User: Which surface of the DUF6968 domain-containing protein from Alphaproteobacteria does this nanobody cover?

Target: MAVSFVQRTFSVDGAEVTCRFFLPEPEQGGHFQCRYEIAWPEGSRFRKAYAVDEVQALLLAMQMAHAELLSERENNGRQVLWLDQRSLGLPIANSIRDLDPGSSF

Starting nanobody: EVQLVESGGGLVQPGGSLTLSCAASGFDFEDALVAWYRQAPGKKRELVAGILFADLKKYMDSVKGRFTISRDNAKNSVYLQMNSLRAEDTAVYYCATAGFPGFLDFGPDPDLWGQGTLVTVSS

Computed backbone of the complex, before any changes:
């Protein structure tokens, strides 16, 4: 399958769920996109972040993936863990920091 | 052009209910960050409730359990259901959306605001 730039595997209700981030790519107008995949048990989903440079695109993609994982916890009652802990070790948006208070970035 | 239009404000007694609506035009409301703010006379505008990416919802502490924010993508609208209203909820309520790059966060400066709708809670 496609090779990611970086990835992390989470546990979702005991199932392994791998989140893959791909290299940021330039877009029209001088902006960048960063694609990511979350391989949910019900089927993989791909999304992308848009930003003004490569770093912002990657950071935003990681924040978006973090929000999606936390949404499964909040909206669907799933147990979402990384290394058997609730903190997921991804960048977190300030507006949702209370949903992963152990996040350090 | 891009617009947000609030409606549903009015006069209501304490303990009553109101539903505020925010209709968007000129952009895709799906996955947009949309929030309700309010401003009482002489006070700073404050975030009341918001819908974030991945349908995460945020509420200020004083409205948790009383207010519910929801989204209807087919009508390109967001709603604020306000129950158990109190005098302190009296304010002009504004719908707002974050622009890029604030896609995941409501800052103190959302890019687009509606005109506001007045809610008065009085005996």
């Amino acid at each position: 399958m496609a090779v990611s730039f970086v990835q992390r595997t989470f546990s979702v209700d005991g199932a392994e769920v791998t989140c893959r981030f791909f290299l940021p790519e330039p877009e029209q107008g001088g902006h960048f996109q960063c694609r990511y995949e979350i391989a949910w048990p019900e089927g993989s989903r791909f999304r992308k972040a848009y930003a003004v440079d490569e770093v912002q695109a990657l950071l935003l993609a990681m924040q978006m993936a973090h929000a999606e994982l936390l949404s499964e916890r909040e909206n669907n009652g799933r147990q979402v863990l990384w290394l058997d802990q609730r903190s997921l070790g991804l960048p977190i948006a300030n507006s949702i920091r209370d949903l992963d208070p152990g996040s350090s970035f | 052009e891009v617009q947000l239009v609030e409606s549903g404000g009015g006069l209501v007694q304490p303990g009553g209910s109101l539903t505020l609506s925010c209709a968007a035009s000129g952009f895709d409301f799906e996955d947009a960050l949309v929030a309700w703010y309010r401003q009482a006379p002489g006070k700073k505008r404050e975030l009341v409730a918001g819908i974030l990416f991945a349908d995460l919802k945020k509420y200020m502490d004083s409205v948790k359990g009383r207010f519910t924010i929801s989204r209807d993508n087919a009508k390109n609208s967001v709603y604020l259901q306000m129950n158990s209203l109190r005098a302190e909820d009296t304010a002009v309520y504004y719908c707002a959306t974050a622009g890029f790059p604030g896609f995941l966060d409501f800052g103190p400066d959302p890019d687009l605001w509606g005109q506001g709708t007045l809610v008065t809670v009085s005996s």

Expert: It covers a helical face around target M64, E68 and S71, flanked by strand residue R47 and the loop from A93 to I96. Binder F53 and L56 in CDR2 rest on the helix, while L104 and D105 in CDR3 meet the loop. Numbering is sequential along each chain. All structures and outcomes here are computed, with nothing measured in a lab.

User: Call the best design so far the template. Hypothetically, would L56Y with L104H make binding worse or better?

Expert: Far worse, by prediction. Binder L56 sits among target A67, S71, E74, I96 and L99, and binder L104 against target L60, Q63, M64 and A93. The mutant cannot be placed reliably. Rings may fit these leucine sites poorly, but neither mutation is isolated.

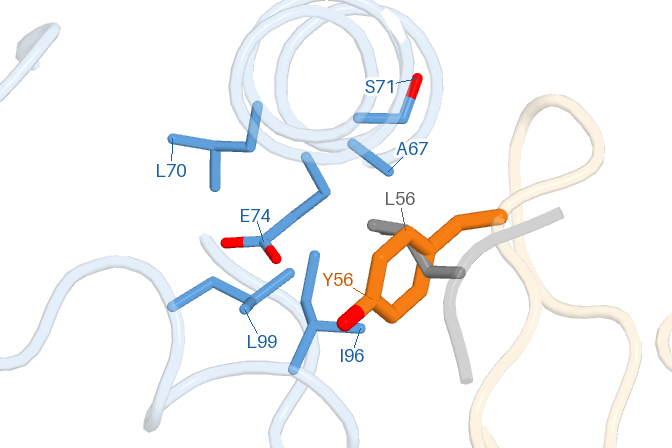
L56Y near target A67, I96 and L99, with the old side chain gray, the new one orange and target residues blue. In every panel, a dashed line is a polar contact in that particular model; the text counts only contacts that most of the models share.

User: Would A98N with G102N hurt the binder's grip?

Expert: No, the predicted grip improves, and this mutant becomes the template. Neither CDR3 position touches the target consistently before or after, so contacts leave the gain unexplained.

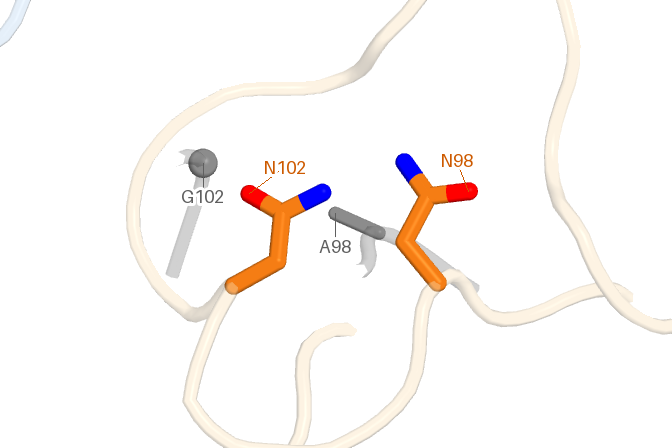
A98N and G102N, with no target residue near enough to draw.

User: Would dropping L56V with D105L from the panel mean missing a better binder?

Expert: No, predicted binding declines sharply, with no dependable pose. Valine shortens binder L56, and leucine cannot make the side-chain hydrogen bonds that binder D105 offers target N94 and S95. Either could be responsible.

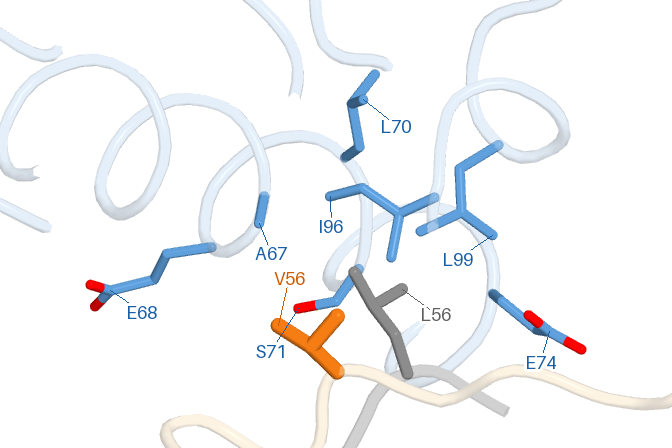
L56V near target A67, S71, I96 and L99.

User: Does D55R with F103T show enhanced affinity over the template?

Expert: No, modelled affinity is diminished. Binder R55 keeps the backbone hydrogen bond to target N75 and adds a bond to N76, while binder T103 grazes target L60. Binder F100 gains contacts, but D105 loses a hydrogen bond to target S95, which may outweigh them.

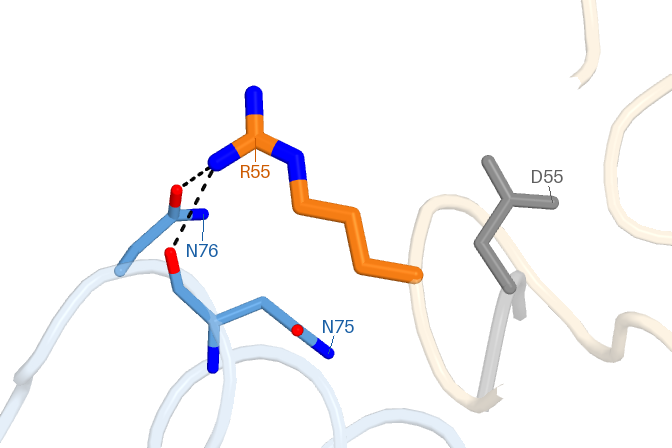
D55R beside target N75 and N76.

User: Is the mutant with E30D and K58R a tighter or looser binder?

Expert: Tighter, as predicted, and both mutations join the template. Binder position 30 makes no lasting contact either way. Binder R58 keeps lysine's hydrogen bond to the target S95 backbone and salt bridge to D98, and leans on target L99 instead of S95. Its broad charged tip may suit this site, though E30D could contribute.

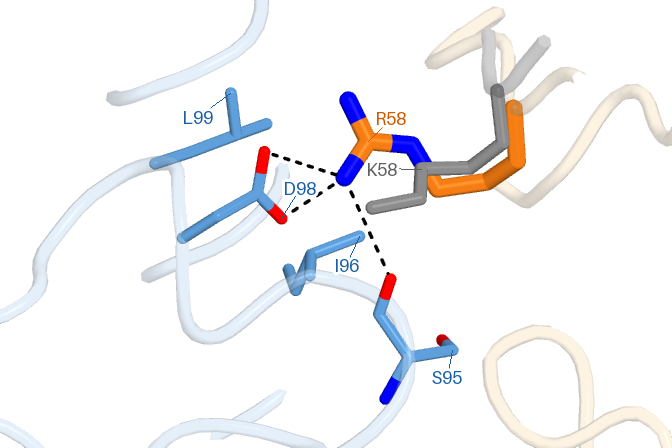
K58R beside target S95, D98 and L99.

User: Does F53R with L56F retain, exceed or fall short of the template's binding?

Expert: It is predicted to fall far short, without a reliable pose. Binder F53 lies against target R47, M64 and E68. Arginine there might be repelled by target R47, and phenylalanine might crowd the site of binder L56.

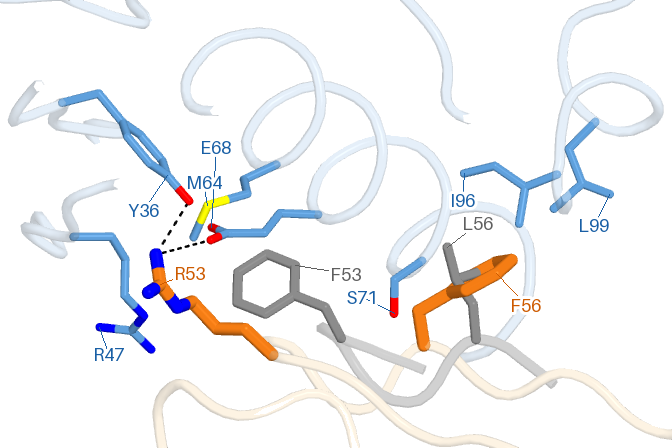
F53R and L56F near target R47, M64, E68 and I96.

User: Would F100G make binding worse or better?

Expert: Neither, by prediction, so the template stays. Binder F100 has no stable target contact in this template, nor does glycine, which may explain the indifference.

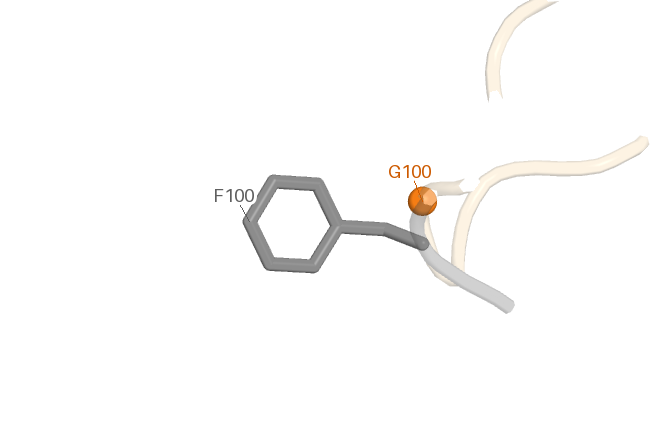
F100G, with no target residue near enough to draw.

User: Would L52Y with R58G hurt the grip?

Expert: Yes, the computed grip weakens greatly. Binder Y52 presses on target S95 and I96, which leucine only brushes, but glycine removes all of binder R58's contacts. Binder L104 also loses its backbone bond to target S95, suggesting a looser hold on that loop.

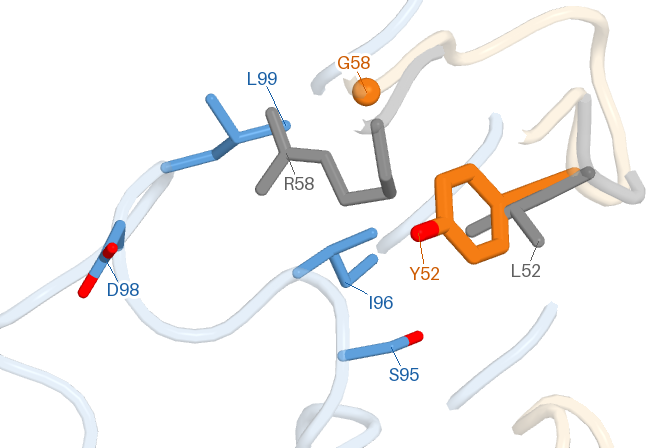
L52Y and R58G near target S95, I96 and D98.

User: If I drop A54K with R58S, do I miss a better binder?

Expert: No, expected binding is far weaker, and no trustworthy pose emerges. Binder A54 sits close against target E68 and S71, where lysine may lack room, and serine cannot replace the salt bridge to target D98.

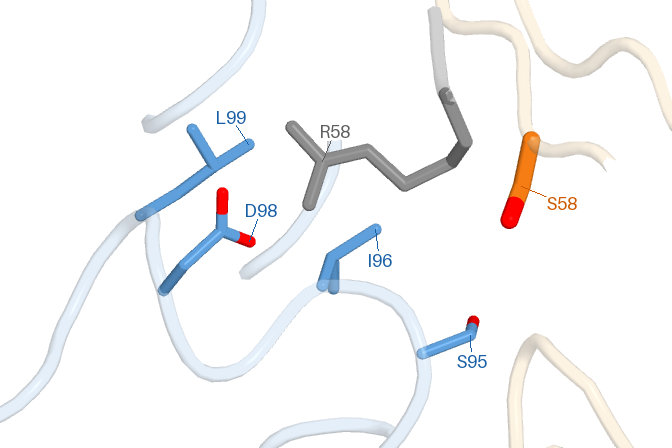
R58S near target S95, D98 and L99.

User: Does K57P enhance affinity?

Expert: Yes, predicted affinity rises greatly, making this the template. Binder K57 only skims target N75, and proline makes no steady contact. Elsewhere, binder D30 gains a backbone bond to target R47, and binder L52 and F53 settle on target I96 and A67 respectively, though binder A54 leaves target E68. Proline restricts the backbone and may hold CDR2 in a suitable shape.

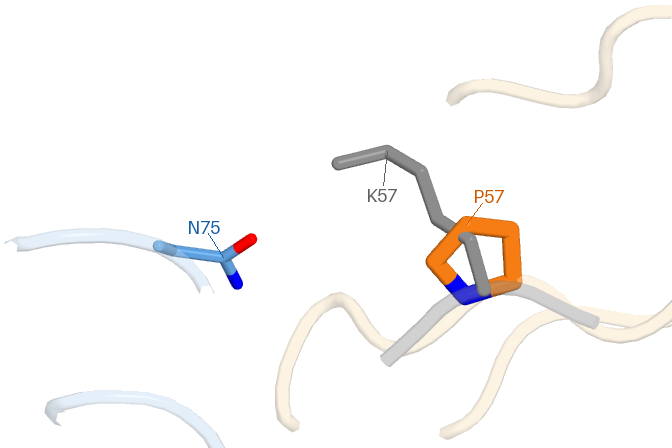
K57P near target N75.

User: Is the F53W mutant tighter or looser?

Expert: Much looser in the model. Tryptophan still meets target R47, M64 and E68 but loses A67, and backbone bonds from binder D30 and L104 disappear. The larger ring probably shifts the binder out of register.

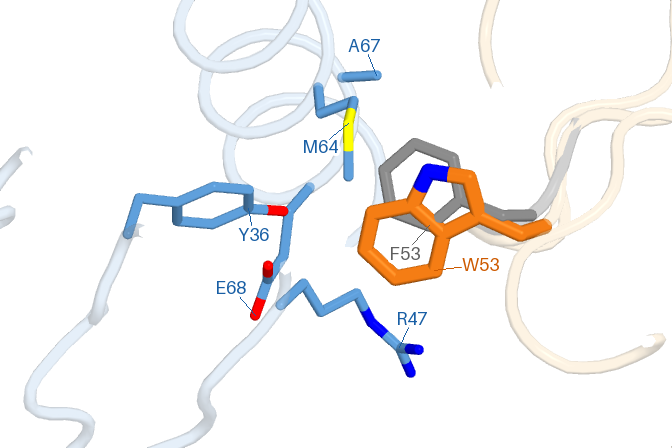
F53W among target R47, M64, A67 and E68.

User: Does D30S with D55T retain, exceed or fall short of the template's binding?

Expert: It falls far short, by prediction. Binder T55 adds contact with target N75, but S30 loses the backbone bond to target R47, and binder A54 loses its bond to target S71. Those losses may matter more than the local gain.

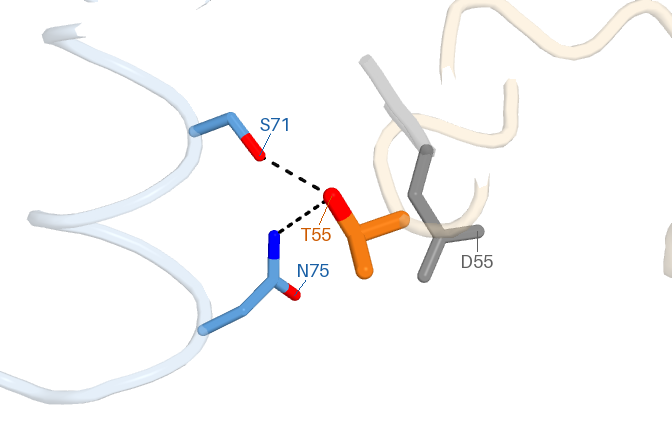
D55T beside target S71 and N75.

User: Would D31L make binding worse or better?

Expert: Neither, as modelled, and the template stays. Binder D31's salt bridge to target R47 gives way to leucine packing against target R47, Y50 and M64, while binder N102 loses bonds it now makes to the target K48 and Y50 backbone. Gains and losses plausibly cancel.

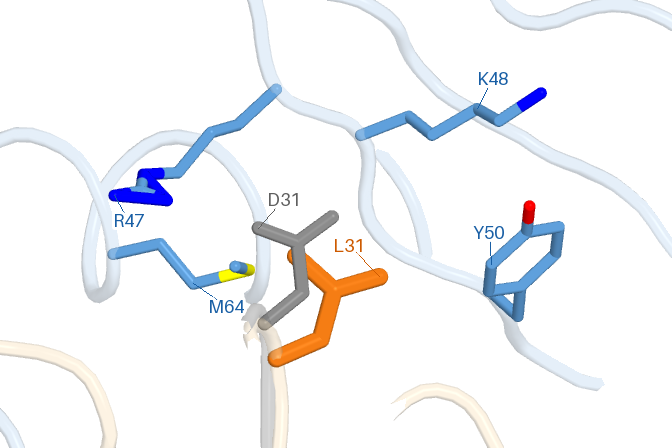
D31L near target R47, Y50 and M64.

User: Would D31E with R58V hurt the grip?

Expert: Yes, it is expected to weaken. Binder E31 touches target R47, K48 and M64, and binder V58 touches target S95, but the salt bridges to target R47 and D98 are both gone. The new packing seems insufficient to compensate.

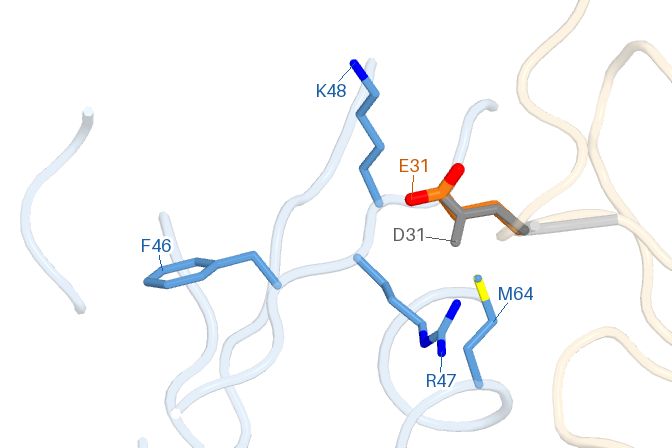
D31E near target R47, K48 and M64.

User: Would leaving out R58K with F100P mean missing a better binder?

Expert: No, predicted binding declines. Lysine keeps arginine's contacts. In this template binder F100 rests on target H31, Y50, A51 and V52, and proline keeps only H31 and Y50. That may be the cost, although the mutations are not separated.

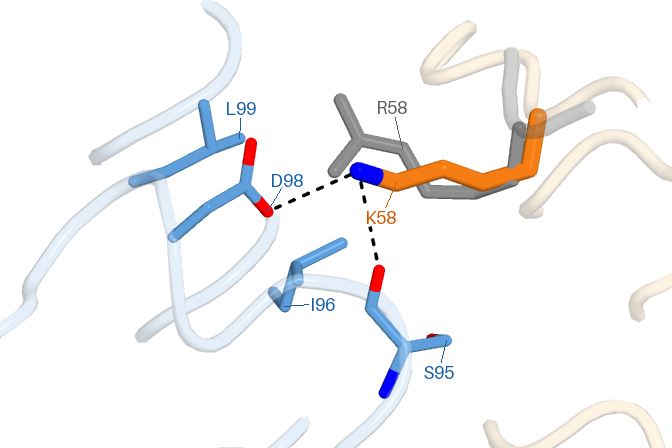
R58K beside target S95, I96 and D98.

User: Does R58G with F103T enhance affinity?

Expert: No, computed affinity is diminished. Glycine gives up target S95, I96 and D98, and threonine trades packing on target Q56 for a light touch on L60. Binder D105 also loses contacts with target A93 and S95, again suggesting that this loop matters.

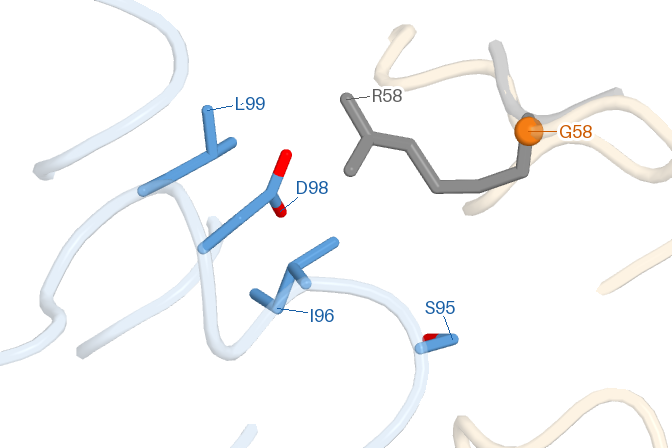
R58G near target S95, I96 and D98.

User: Is D31S with A54R tighter or looser?

Expert: Far looser, by prediction. Serine swaps the salt bridge to target R47 for a bond to the K48 backbone. Binder R54 loses alanine's contacts with target A67 and S71 and approaches target R45, so both bulk and charge repulsion may hurt.

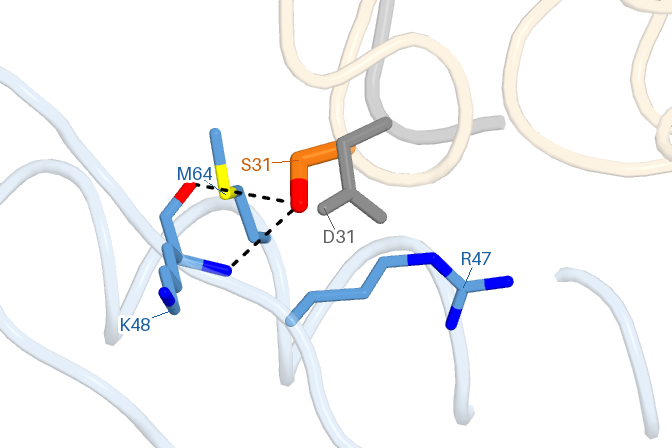
D31S near target R47, K48 and M64.

User: Does L56Y alone retain, exceed or fall short of the template's binding?

Expert: Modelled binding falls far short. Tyrosine keeps target E74 and L99 but loses A67, S71 and I96, and binder L52, F53 and A54 lose contacts too. The site appears too small for this polar-tipped ring.

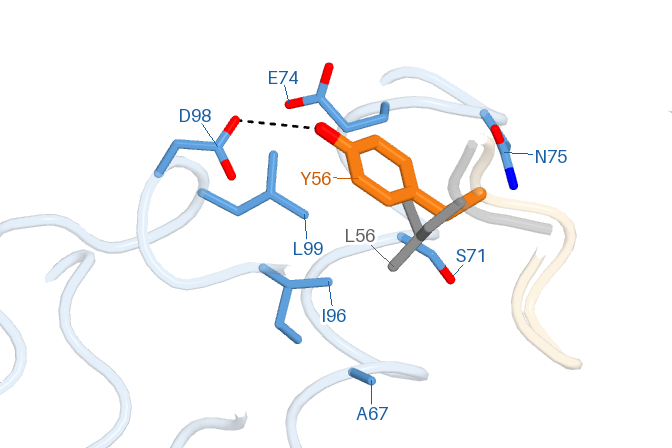
L56Y among target A67, S71, E74, I96 and L99.

User: Would L52T with F100P make binding worse or better?

Expert: Worse, by prediction. Threonine scarcely reaches target I96, where leucine packs, and proline keeps only target Y50 of phenylalanine's partners. Binder N102 loses its bonds to target K48 and Y50, so both loops may contribute.

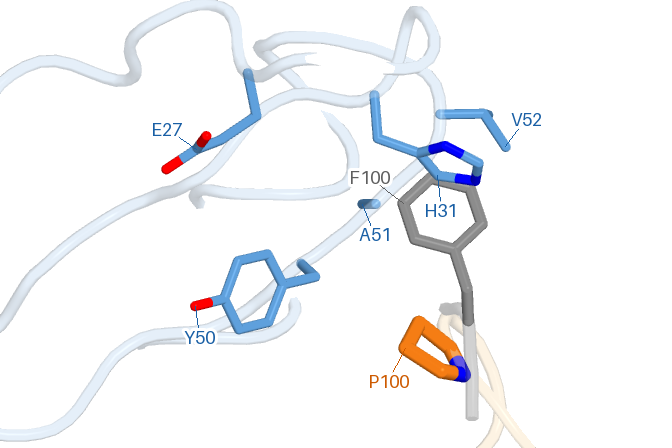
F100P near target H31, Y50, A51 and V52.

User: Which design comes out best overall?

Expert: The template carrying E30D, K57P, K58R, A98N and G102N, which is predicted to bind far better than the start, with a confidently modelled interface.

Its sequence: EVQLVESGGGLVQPGGSLTLSCAASGFDFDDALVAWYRQAPGKKRELVAGILFADLPRYMDSVKGRFTISRDNAKNSVYLQMNSLRAEDTAVYYCATNGFPNFLDFGPDPDLWGQGTLVTVSS

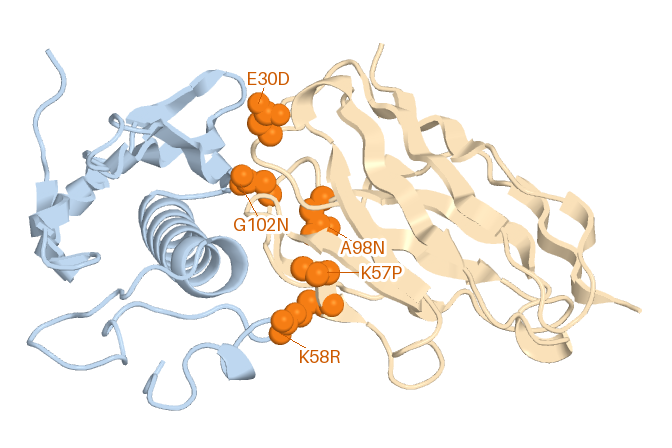
The final complex, with the target pale blue, the binder pale orange and side chains that differ from the start as orange spheres.

User: What does this target want from a binder?

Expert: The predictions favor closely fitting hydrophobic side chains on the helical face, namely binder F53 and L56, with a small A54 between them. Proline at binder 57 is the one gain traced to a single mutation, probably through loop shape.

Around target S95, they favor binder L52 and L104 for packing, D105 for hydrogen bonds, and a positive residue at 58, apparently best arginine, facing target D98. Along the target strand around Y50, binder F100 packs and N102 bonds to the backbone. These preferences rest on paired mutations and are less certain. Binder 31 accepts aspartate or leucine.

The predictions argue against larger rings at binder 53 or 56 and, more tentatively, against long positive residues at 54, losing the charge at 58, or proline at 100.